# Shaping a minibinder against a LysR-type helix-turn-helix protein

The target, an HTH LysR-type domain-containing protein from Actinomycetes: MSLTALRVFRAVAEQGTFTTAAASLGYTQSAVSRQIAAIERVAGAELLERRRDGVRLTAAGRVVMRCAAVVLDEIDATARELSGLPGEAGTVRLG

The starting binder, 76 residues long: MSDEDERSEDREEKIMIYFQAELLEQVEEELEELAGDASDGDAREFIASLYRRVLSAFRRMWRATRGDDDRRRRRR

This is the structural model for those sequences.
Amino acid sequence: MSLTALRVFRAVAEQGTFTTAAASLGYTQSAVSRQIAAIERVAGAELLERRRDGVRLTAAGRVVMRCAAVVLDEIDATARELSGLPGEAGTVRLG
Amino acid sequence: MSDEDERSEDREEKIMIYFQAELLEQVEEELEELAGDASDGDAREFIASLYRRVLSAFRRMWRATRGDDDRRRRRR
Repeated sequence: MSLTALRVFRAVAEQGTFTTAAASLGYTQSAVSRQIAAIERVAGAELLERRRDGVRLTAAGRVVMRCAAVVLDEIDATARELSGLPGEAGTVRLG
Repeated sequence: MSDEDERSEDREEKIMIYFQAELLEQVEEELEELAGDASDGDAREFIASLYRRVLSAFRRMWRATRGDDDRRRRRR
């Protein structure tokens, strides 16, 4: 499982359909479905259920979403801080 | 003596524990990649703190789940 699966899962839950999430991410629907299957395999449970007006989180899906959000938010924040720092130049401006 | 609601909560806790363990492994892999780009000790210490921040957040989630149950039981 990769962090891509977490991002896809969050997008599907937010967008409410596989089609809208796929379009939003620039993926095919089959790629989105594969990523959802991967995260459900790791969780050992179905995380989304199909409804007439789209998909929604199962009880397990709400648990997994809370964990995924923590991880994604912290990783994104860290990566942005490091990308904004001149890490290759070291401590160029400390004065 | 019946504990019918506990079966659903037990399953959700197991899922959370398994998934958090898998996520922590993914965080460690990301840390090694981020640390490979970092060239000084201060940057490496900041990256290492990512793991602790995720772990602390998971502990808060764990406590919030159990704390809600405790609050309900401790109503007087």

The site is a largely nonpolar strip along the target helix running through Val63, Cys67, Val71, Ile75 and Leu82, bordered by Glu74 and by a patch around Met1, Leu6 and Val42. Two binder helices lie against it. All structures and outcomes here are computed, with nothing measured in a laboratory.

## Trial 1

With E12T and F58H, would the binder be expected to hold the target more firmly?

No, far less firmly in the prediction. Binder Glu12 originally touches target Val63, and Phe58 covers Cys67, Val70 and Val71. The variant has no reliable placement. Polar histidine may suit that greasy patch poorly, though either mutation could be responsible.

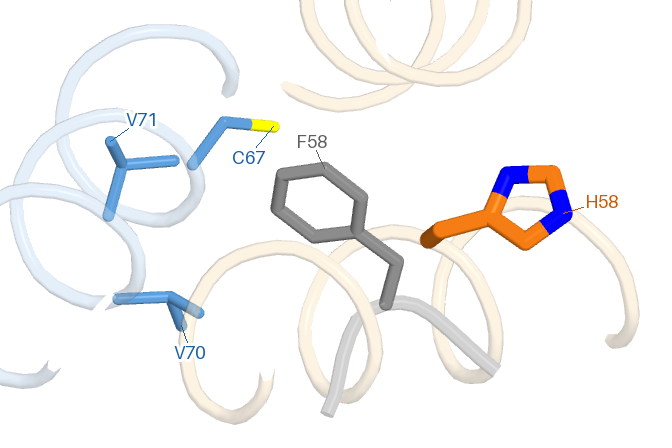
F58H is overlaid on the earlier pose, with the old side chain gray, the new one orange and target Cys67, Val70 and Val71 blue. Throughout, dashed lines are the polar contacts of just the one model drawn; only those that persist from model to model count as bonds in the text.

## Trial 2

Do F19I and E30V deserve priority when choosing binders to make?

Yes, predicted binding rises, and both enter the running best. Binder Ile19 keeps phenylalanine's contacts with target Val42, Ala43 and Val64 but gives up Met1, Leu6 and Ile39. Binder position 30 moves from target Leu3 to Ile75, a natural nonpolar partner for valine. The gain belongs to the pair.

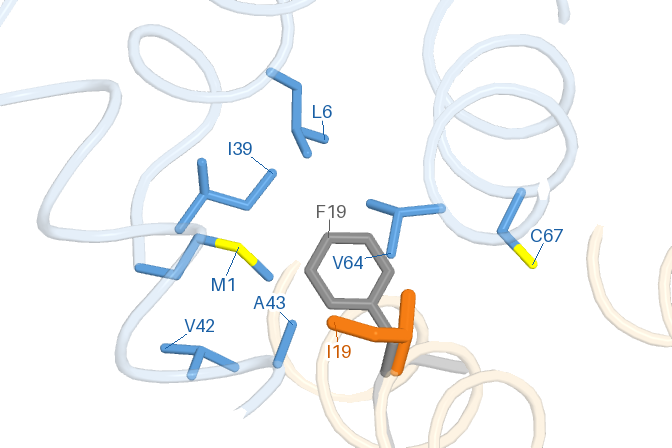
F19I is shown among target Met1, Leu6, Val42, Ala43 and Val64.

## Trial 3

Is the I47F and L50E variant modelled as a weaker or stronger partner?

Much weaker, the prediction suggests. In the running best, binder Ile47 meets target Leu82, and Leu50 lies against Glu74 and Ile75. The variant's pose is uncertain, but replacing leucine with an acid beside target Glu74 plausibly trades packing for repulsion.

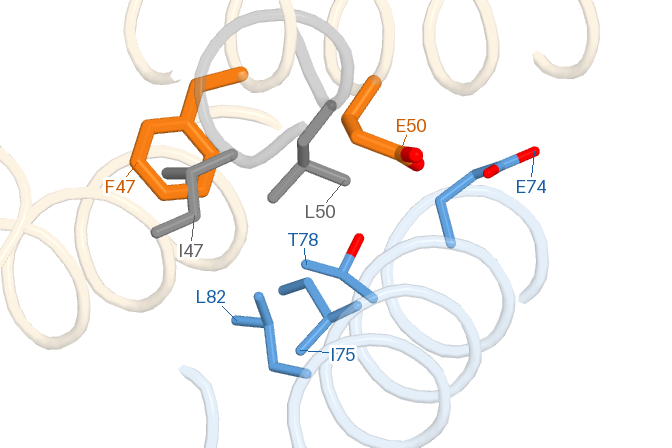
L50E and I47F are overlaid on the earlier pose near target Glu74, Ile75 and Leu82.

## Trial 4

Do E12Y and A57F reduce predicted affinity?

Yes, computed affinity drops sharply, and no trustworthy pose emerges. Binder Glu12 and Ala57 otherwise rest on target Val63 and Val70, respectively. Both replacements are bulky, and a ring may simply not fit where alanine does.

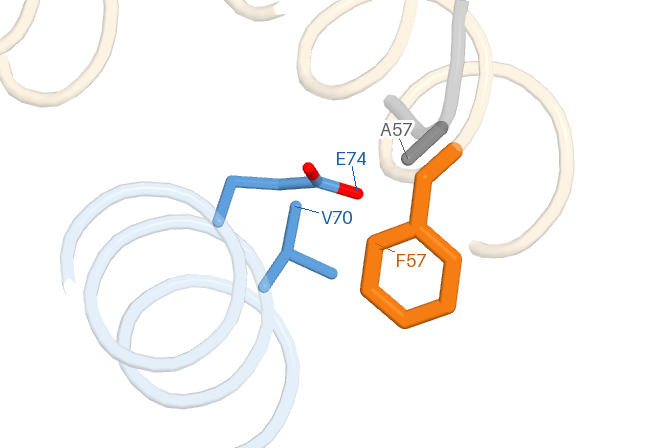
A57F is overlaid on the earlier pose beside target Val70 and Glu74.

## Trial 5

What impact do Q26V and A38Y have on modelled binding strength?

Modelled strength increases, and both join the running best. Binder position 26 exchanges target Ser2 for the nonpolar Met1 and Leu3. In the binder's loop, Ala38 only grazes target Glu88, whereas tyrosine reaches Leu82 and Val92. Binder Val54 also picks up target Val71. Burying more nonpolar surface probably helps.

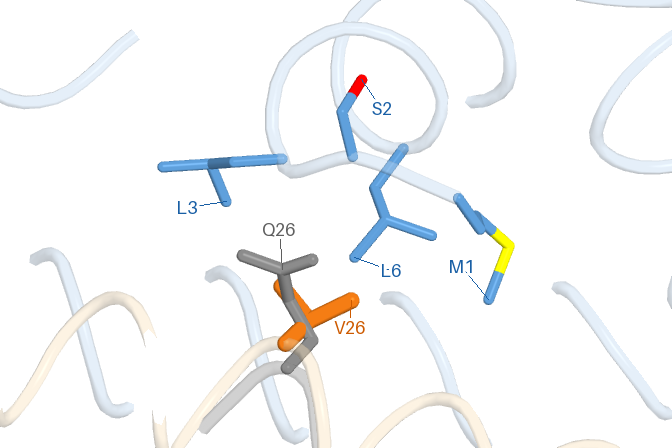
Q26V is shown beside target Met1, Ser2 and Leu3.

## Trial 6

Would E22I, L23V and S39H give a firmer predicted grip?

No, a far looser one is predicted, without a dependable pose. Beforehand, binder Glu22 touches target Val42, Leu23 nestles among Met1, Leu6, Cys67 and Val71, and Ser39 has no lasting contact. A shorter valine may leave Leu23's pocket underfilled, though its effect is not isolated.

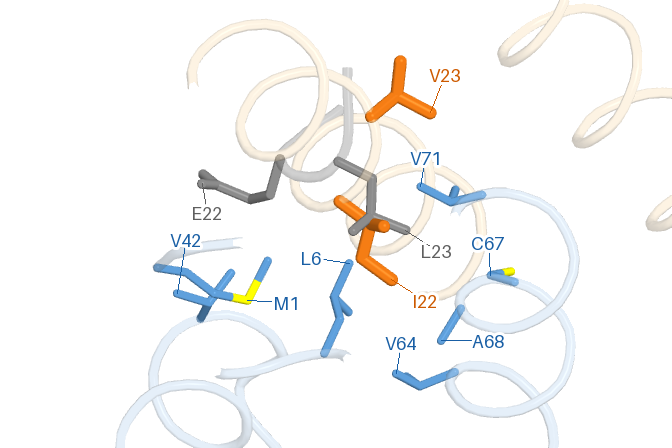
L23V and E22I are shown with target Leu6, Val42, Cys67 and Val71.

## Trial 7

Should a binder with Y38E, V54W and M61I be prioritized?

No, predicted binding falls steeply, and the pose becomes unreliable. All the replaced residues pack against the target: Tyr38 on Leu82 and Val92, Val54 on Val71 and Glu74, and Met61 on Arg66 and Cys67. Crowding by tryptophan and loss of the tyrosine ring are both plausible causes.

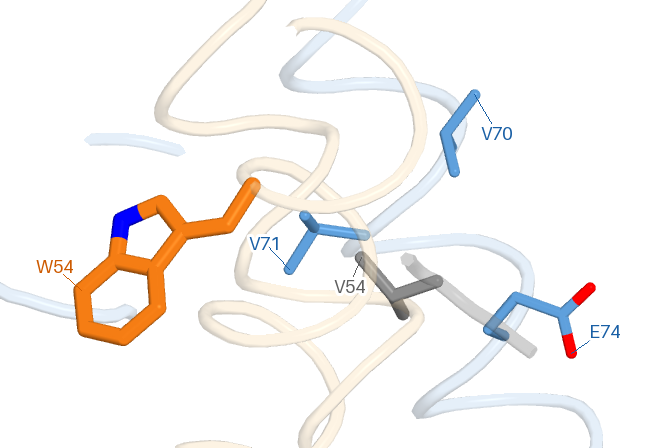
V54W is overlaid on the earlier pose against target Val70, Val71 and Glu74.

## Trial 8

Do Y18R, L55A and R63A make a weaker or stronger predicted partner?

Apparently neither, by the computation, so the running best stands. Binder Arg18 leans on target Val42, which tyrosine only brushes, while Leu23 loses target Met1. Binder positions 55 and 63 make no steady contact before or after, which may explain why alanine is tolerated.

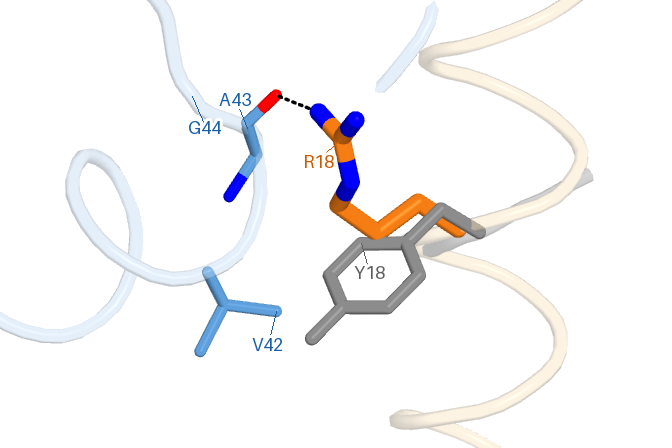
Y18R is shown near target Val42, Ala43 and Gly44.

## Trial 9

Do M16S, Y18I and V26Y lower computed affinity?

Yes, it is predicted to fall greatly. Binder Ile18 packs against target Val42, and Tyr26 adds contact with Ser2 and a hydrogen bond to the Leu3 backbone. However, Ser16 only skims target Val63, where methionine packs, and binder Val54 and Phe58 both lose target Val71. Gains at the edge seem unable to offset a loosened centre.

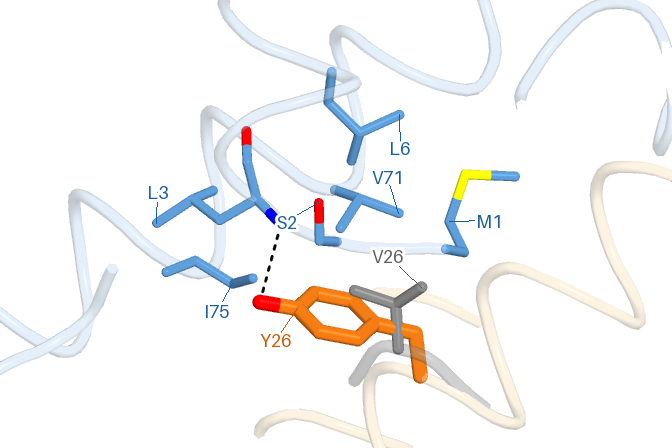
V26Y is shown with target Met1, Ser2 and Leu3.

## Trial 10

How do E33V and G67R affect expected binding strength?

Expected strength is essentially unaffected, and neither is kept. Neither binder position steadily touches the target with either side chain, so the altered charges probably have little to act on.

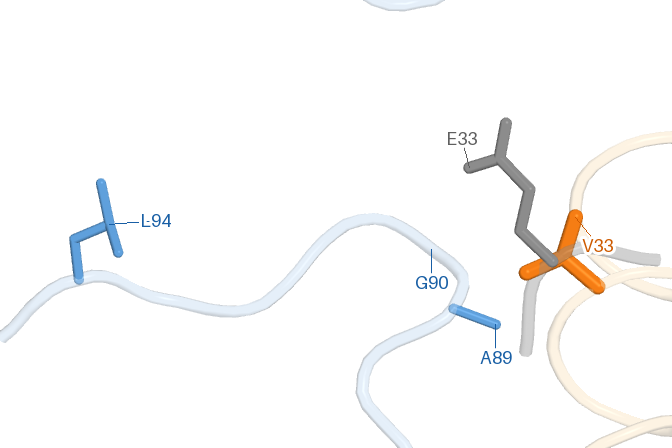
E33V is shown with target Ala89, Gly90 and Leu94.

## Trial 11

If the binder carried E12D and Y18R, would its modelled hold be firmer?

No, it is predicted to be about as firm, and the running best stays. The shorter acid at binder position 12 still reaches target Val63. Arg18 trades tyrosine's glancing contact with target Val42 for a hydrogen bond to the Ala43 backbone, perhaps offset by binder Val54 losing target Val71.

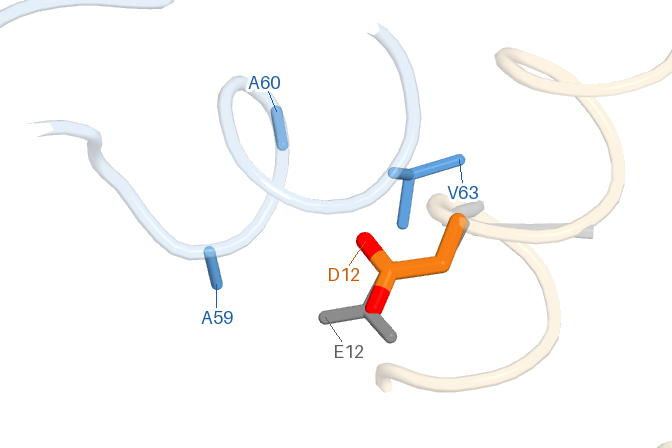
E12D is shown beside target Ala59, Ala60 and Val63.

## Trial 12

Is the Y38T and I47W variant worth prioritizing?

No, predicted binding falls. Binder Trp47 keeps isoleucine's contact with target Leu82 and adds Thr78 and Val92, but Thr38 loses tyrosine's hold on Leu82 and Val92. The new ring apparently fails to replace the old one, or brings a cost of its own.

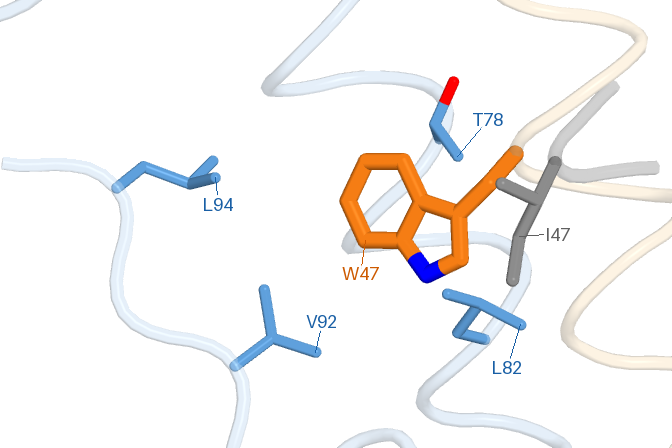
I47W is shown among target Thr78, Leu82 and Val92.

## Trial 13

With M16V and F46H, is the binder predicted to be a weaker or stronger partner?

Neither, the modelling suggests, and both are set aside. Binder Val16 retains only a light touch on target Val63, and Leu23 loses target Met1. His46 gives up target Thr78 and Leu82 but hydrogen-bonds to Glu81 and reaches Leu85, possibly an even exchange.

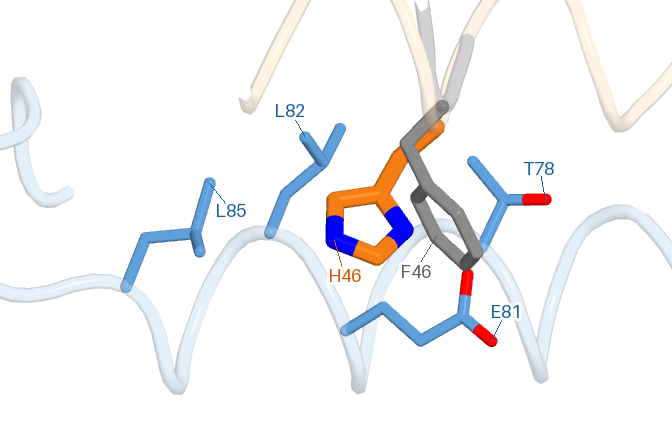
F46H is shown with target Thr78, Glu81, Leu82 and Leu85.

## Trial 14

Do I19L and L34I cost the binder predicted affinity?

Yes, computed affinity decreases sharply. In the running best, binder Ile19 now sits against target Met1, Val64 and Cys67, and leucine loses Met1. Position 34 keeps target Leu82. Binder Gln20 and Val54 also lose target Cys67 and Val71, respectively, suggesting that merely moving side-chain branches can disturb packing elsewhere.

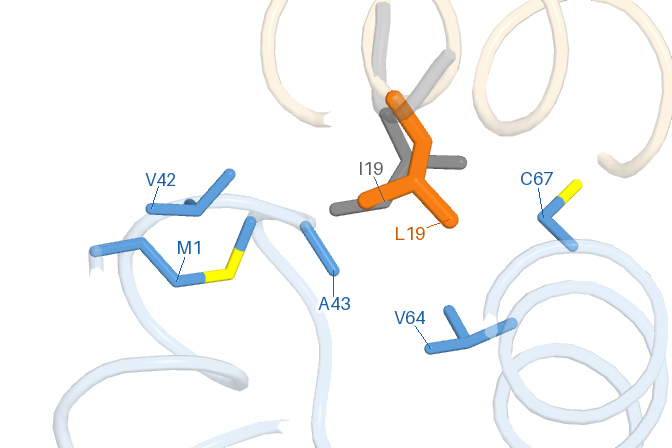
I19L is shown among target Met1, Val64 and Cys67.

## Trial 15

What do Y18L, L23Y and R53Y do to computed binding strength?

Computed strength decreases greatly, leaving no credible pose. Binder Tyr18 is marginal, just brushing target Val42, but Leu23 fills the pocket by Leu6 and Val71, and Arg53 forms a salt bridge with target Glu74 and a hydrogen bond to Thr78. Tyrosine may overfill the pocket at 23, and it lacks the positive charge for the bridge at 53.

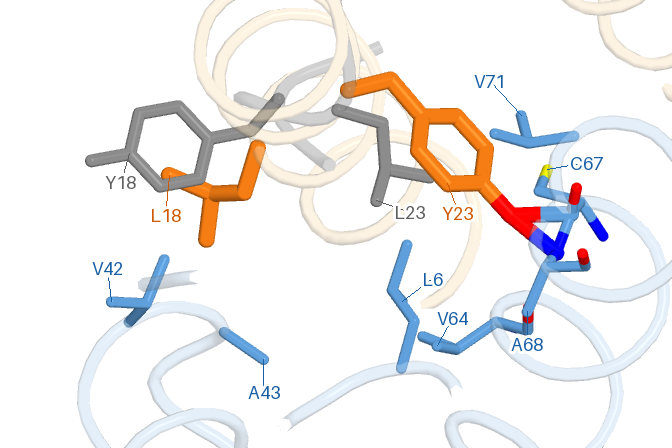
L23Y and Y18L are shown with target Leu6, Val42, Cys67 and Val71.

## Trial 16

Would E22V, Y38T and S39Y be expected to tighten the binder's hold?

No, the predicted hold is far weaker, and the placement is doubtful. The mutations remove binder Glu22, which rests on target Val42, and Tyr38, which covers Leu82 and Val92, while Ser39 has no stable partner. Losing Tyr38 probably contributes, although trial 6 also fares badly with positions 22 and 39 changed.

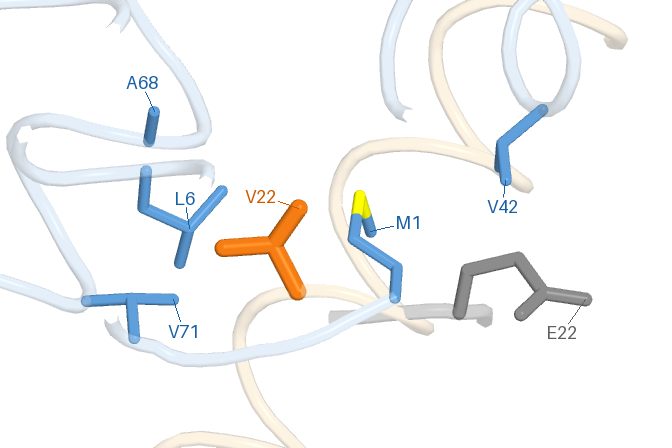
E22V is overlaid on the earlier pose near target Met1, Leu6 and Val42.

## Trial 17

Is there reason to prioritize I15V and L34W?

Not particularly: predicted binding is about unchanged, and neither is carried forward. Binder Val15 settles on target Ala60 and Val63, which isoleucine only grazes. Trp34 extends beyond target Leu82 to Ile75, Thr78 and Ala79, but binder Val30 loses Ile75 and Val54 loses Val71. The ring may gain packing at the expense of other residues.

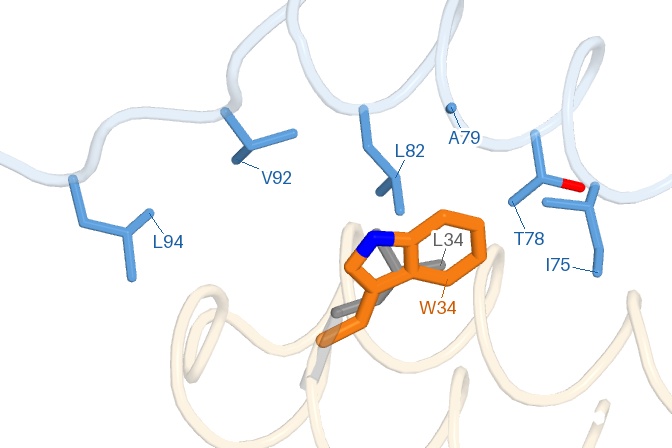
L34W is shown against target Ile75, Thr78, Ala79 and Leu82.

## Trial 18

Is the V26I, V30M and F46L variant computed to be a weaker or stronger partner?

Neither, as predicted here, so the running best remains. Binder Ile26 keeps target Met1 and Leu3, Met30 adds Leu94 to Ile75, and Leu46 keeps Glu81 and Leu82 but drops Thr78. Binder Leu23 loses target Met1. These positions seem to tolerate modest nonpolar exchanges.

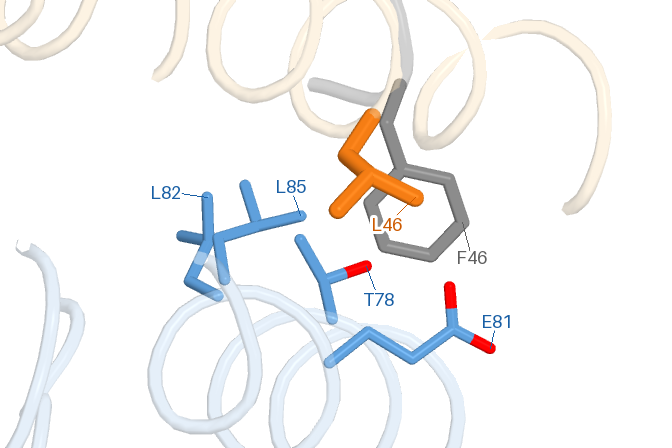
F46L is shown beside target Thr78, Glu81 and Leu82.

## Trial 19

Do D10Q, D37R and F46I reduce modelled affinity?

No, modelled affinity increases, making this the running best. Binder Asp37 scarcely reaches target Val92, whereas arginine hydrogen-bonds to the backbone of target Arg93. Ile46 swaps target Thr78 for Leu85 while keeping Glu81 and Leu82, and binder Tyr38 gains target Glu88. Position 10 has no steady contact either way. Better anchoring of the target's C-terminal loop may explain the shared gain.

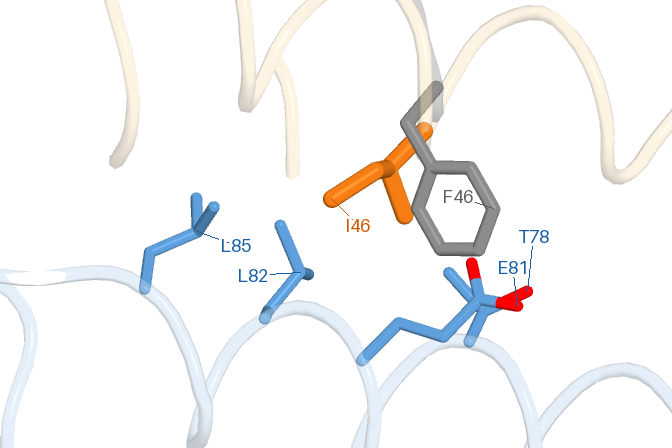
F46I is shown with target Thr78, Glu81, Leu82 and Leu85.

## The best design

The best design overall comes from trial 19 and carries D10Q, F19I, Q26V, E30V, D37R, A38Y and F46I. It is predicted to bind far better than the starting binder, with a confidently modelled interface.

Its sequence: MSDEDERSEQREEKIMIYIQAELLEVVEEVLEELAGRYSDGDAREIIASLYRRVLSAFRRMWRATRGDDDRRRRRR

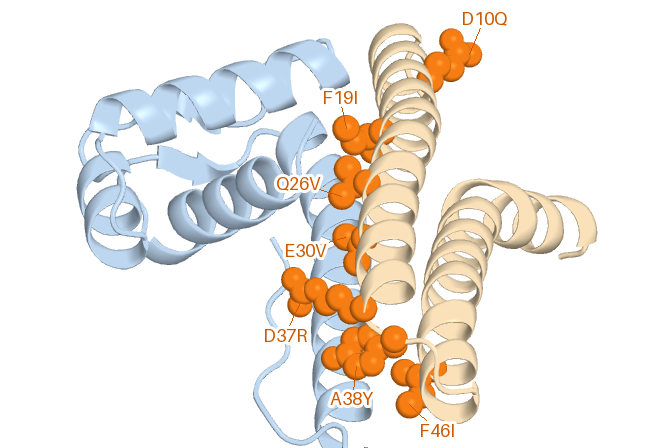
The whole final complex shows the target in pale blue and the binder in pale orange, with side chains that differ from the start as orange spheres.

## What does this target want from a binder?

The predictions favor a closely fitted nonpolar core, though every trial combines mutations, so preferences at single positions are inferences. Binder Ile19, Leu23 and Val27 on the first helix, with Leu50, Val54, Ala57, Phe58 and Met61 on the second, cover the target from Val64 to Ile75. Alongside them, binder Arg53 supplies a positive partner for target Glu74.

Around that core, the predictions favor medium-sized nonpolar side chains at binder positions 26 and 30, tyrosine at 38 against target Leu82, and possibly a long hydrogen-bond donor at 37. Position 46 accepts several side chains, with isoleucine in the best design. Mutations at 33, 55, 63 and 67, which lack steady contacts, make little difference.

The predictions argue against polar or charged replacements at 50 and 58, large rings at 23, 26, 54 and 57, shortening Leu23, and removing Tyr38. Nonpolar replacements for Glu22, serine at 16 and even leucine at 19 also appear only in much poorer designs. Extra contacts at the rim bring no predicted benefit in variants that lose central packing on target Val71.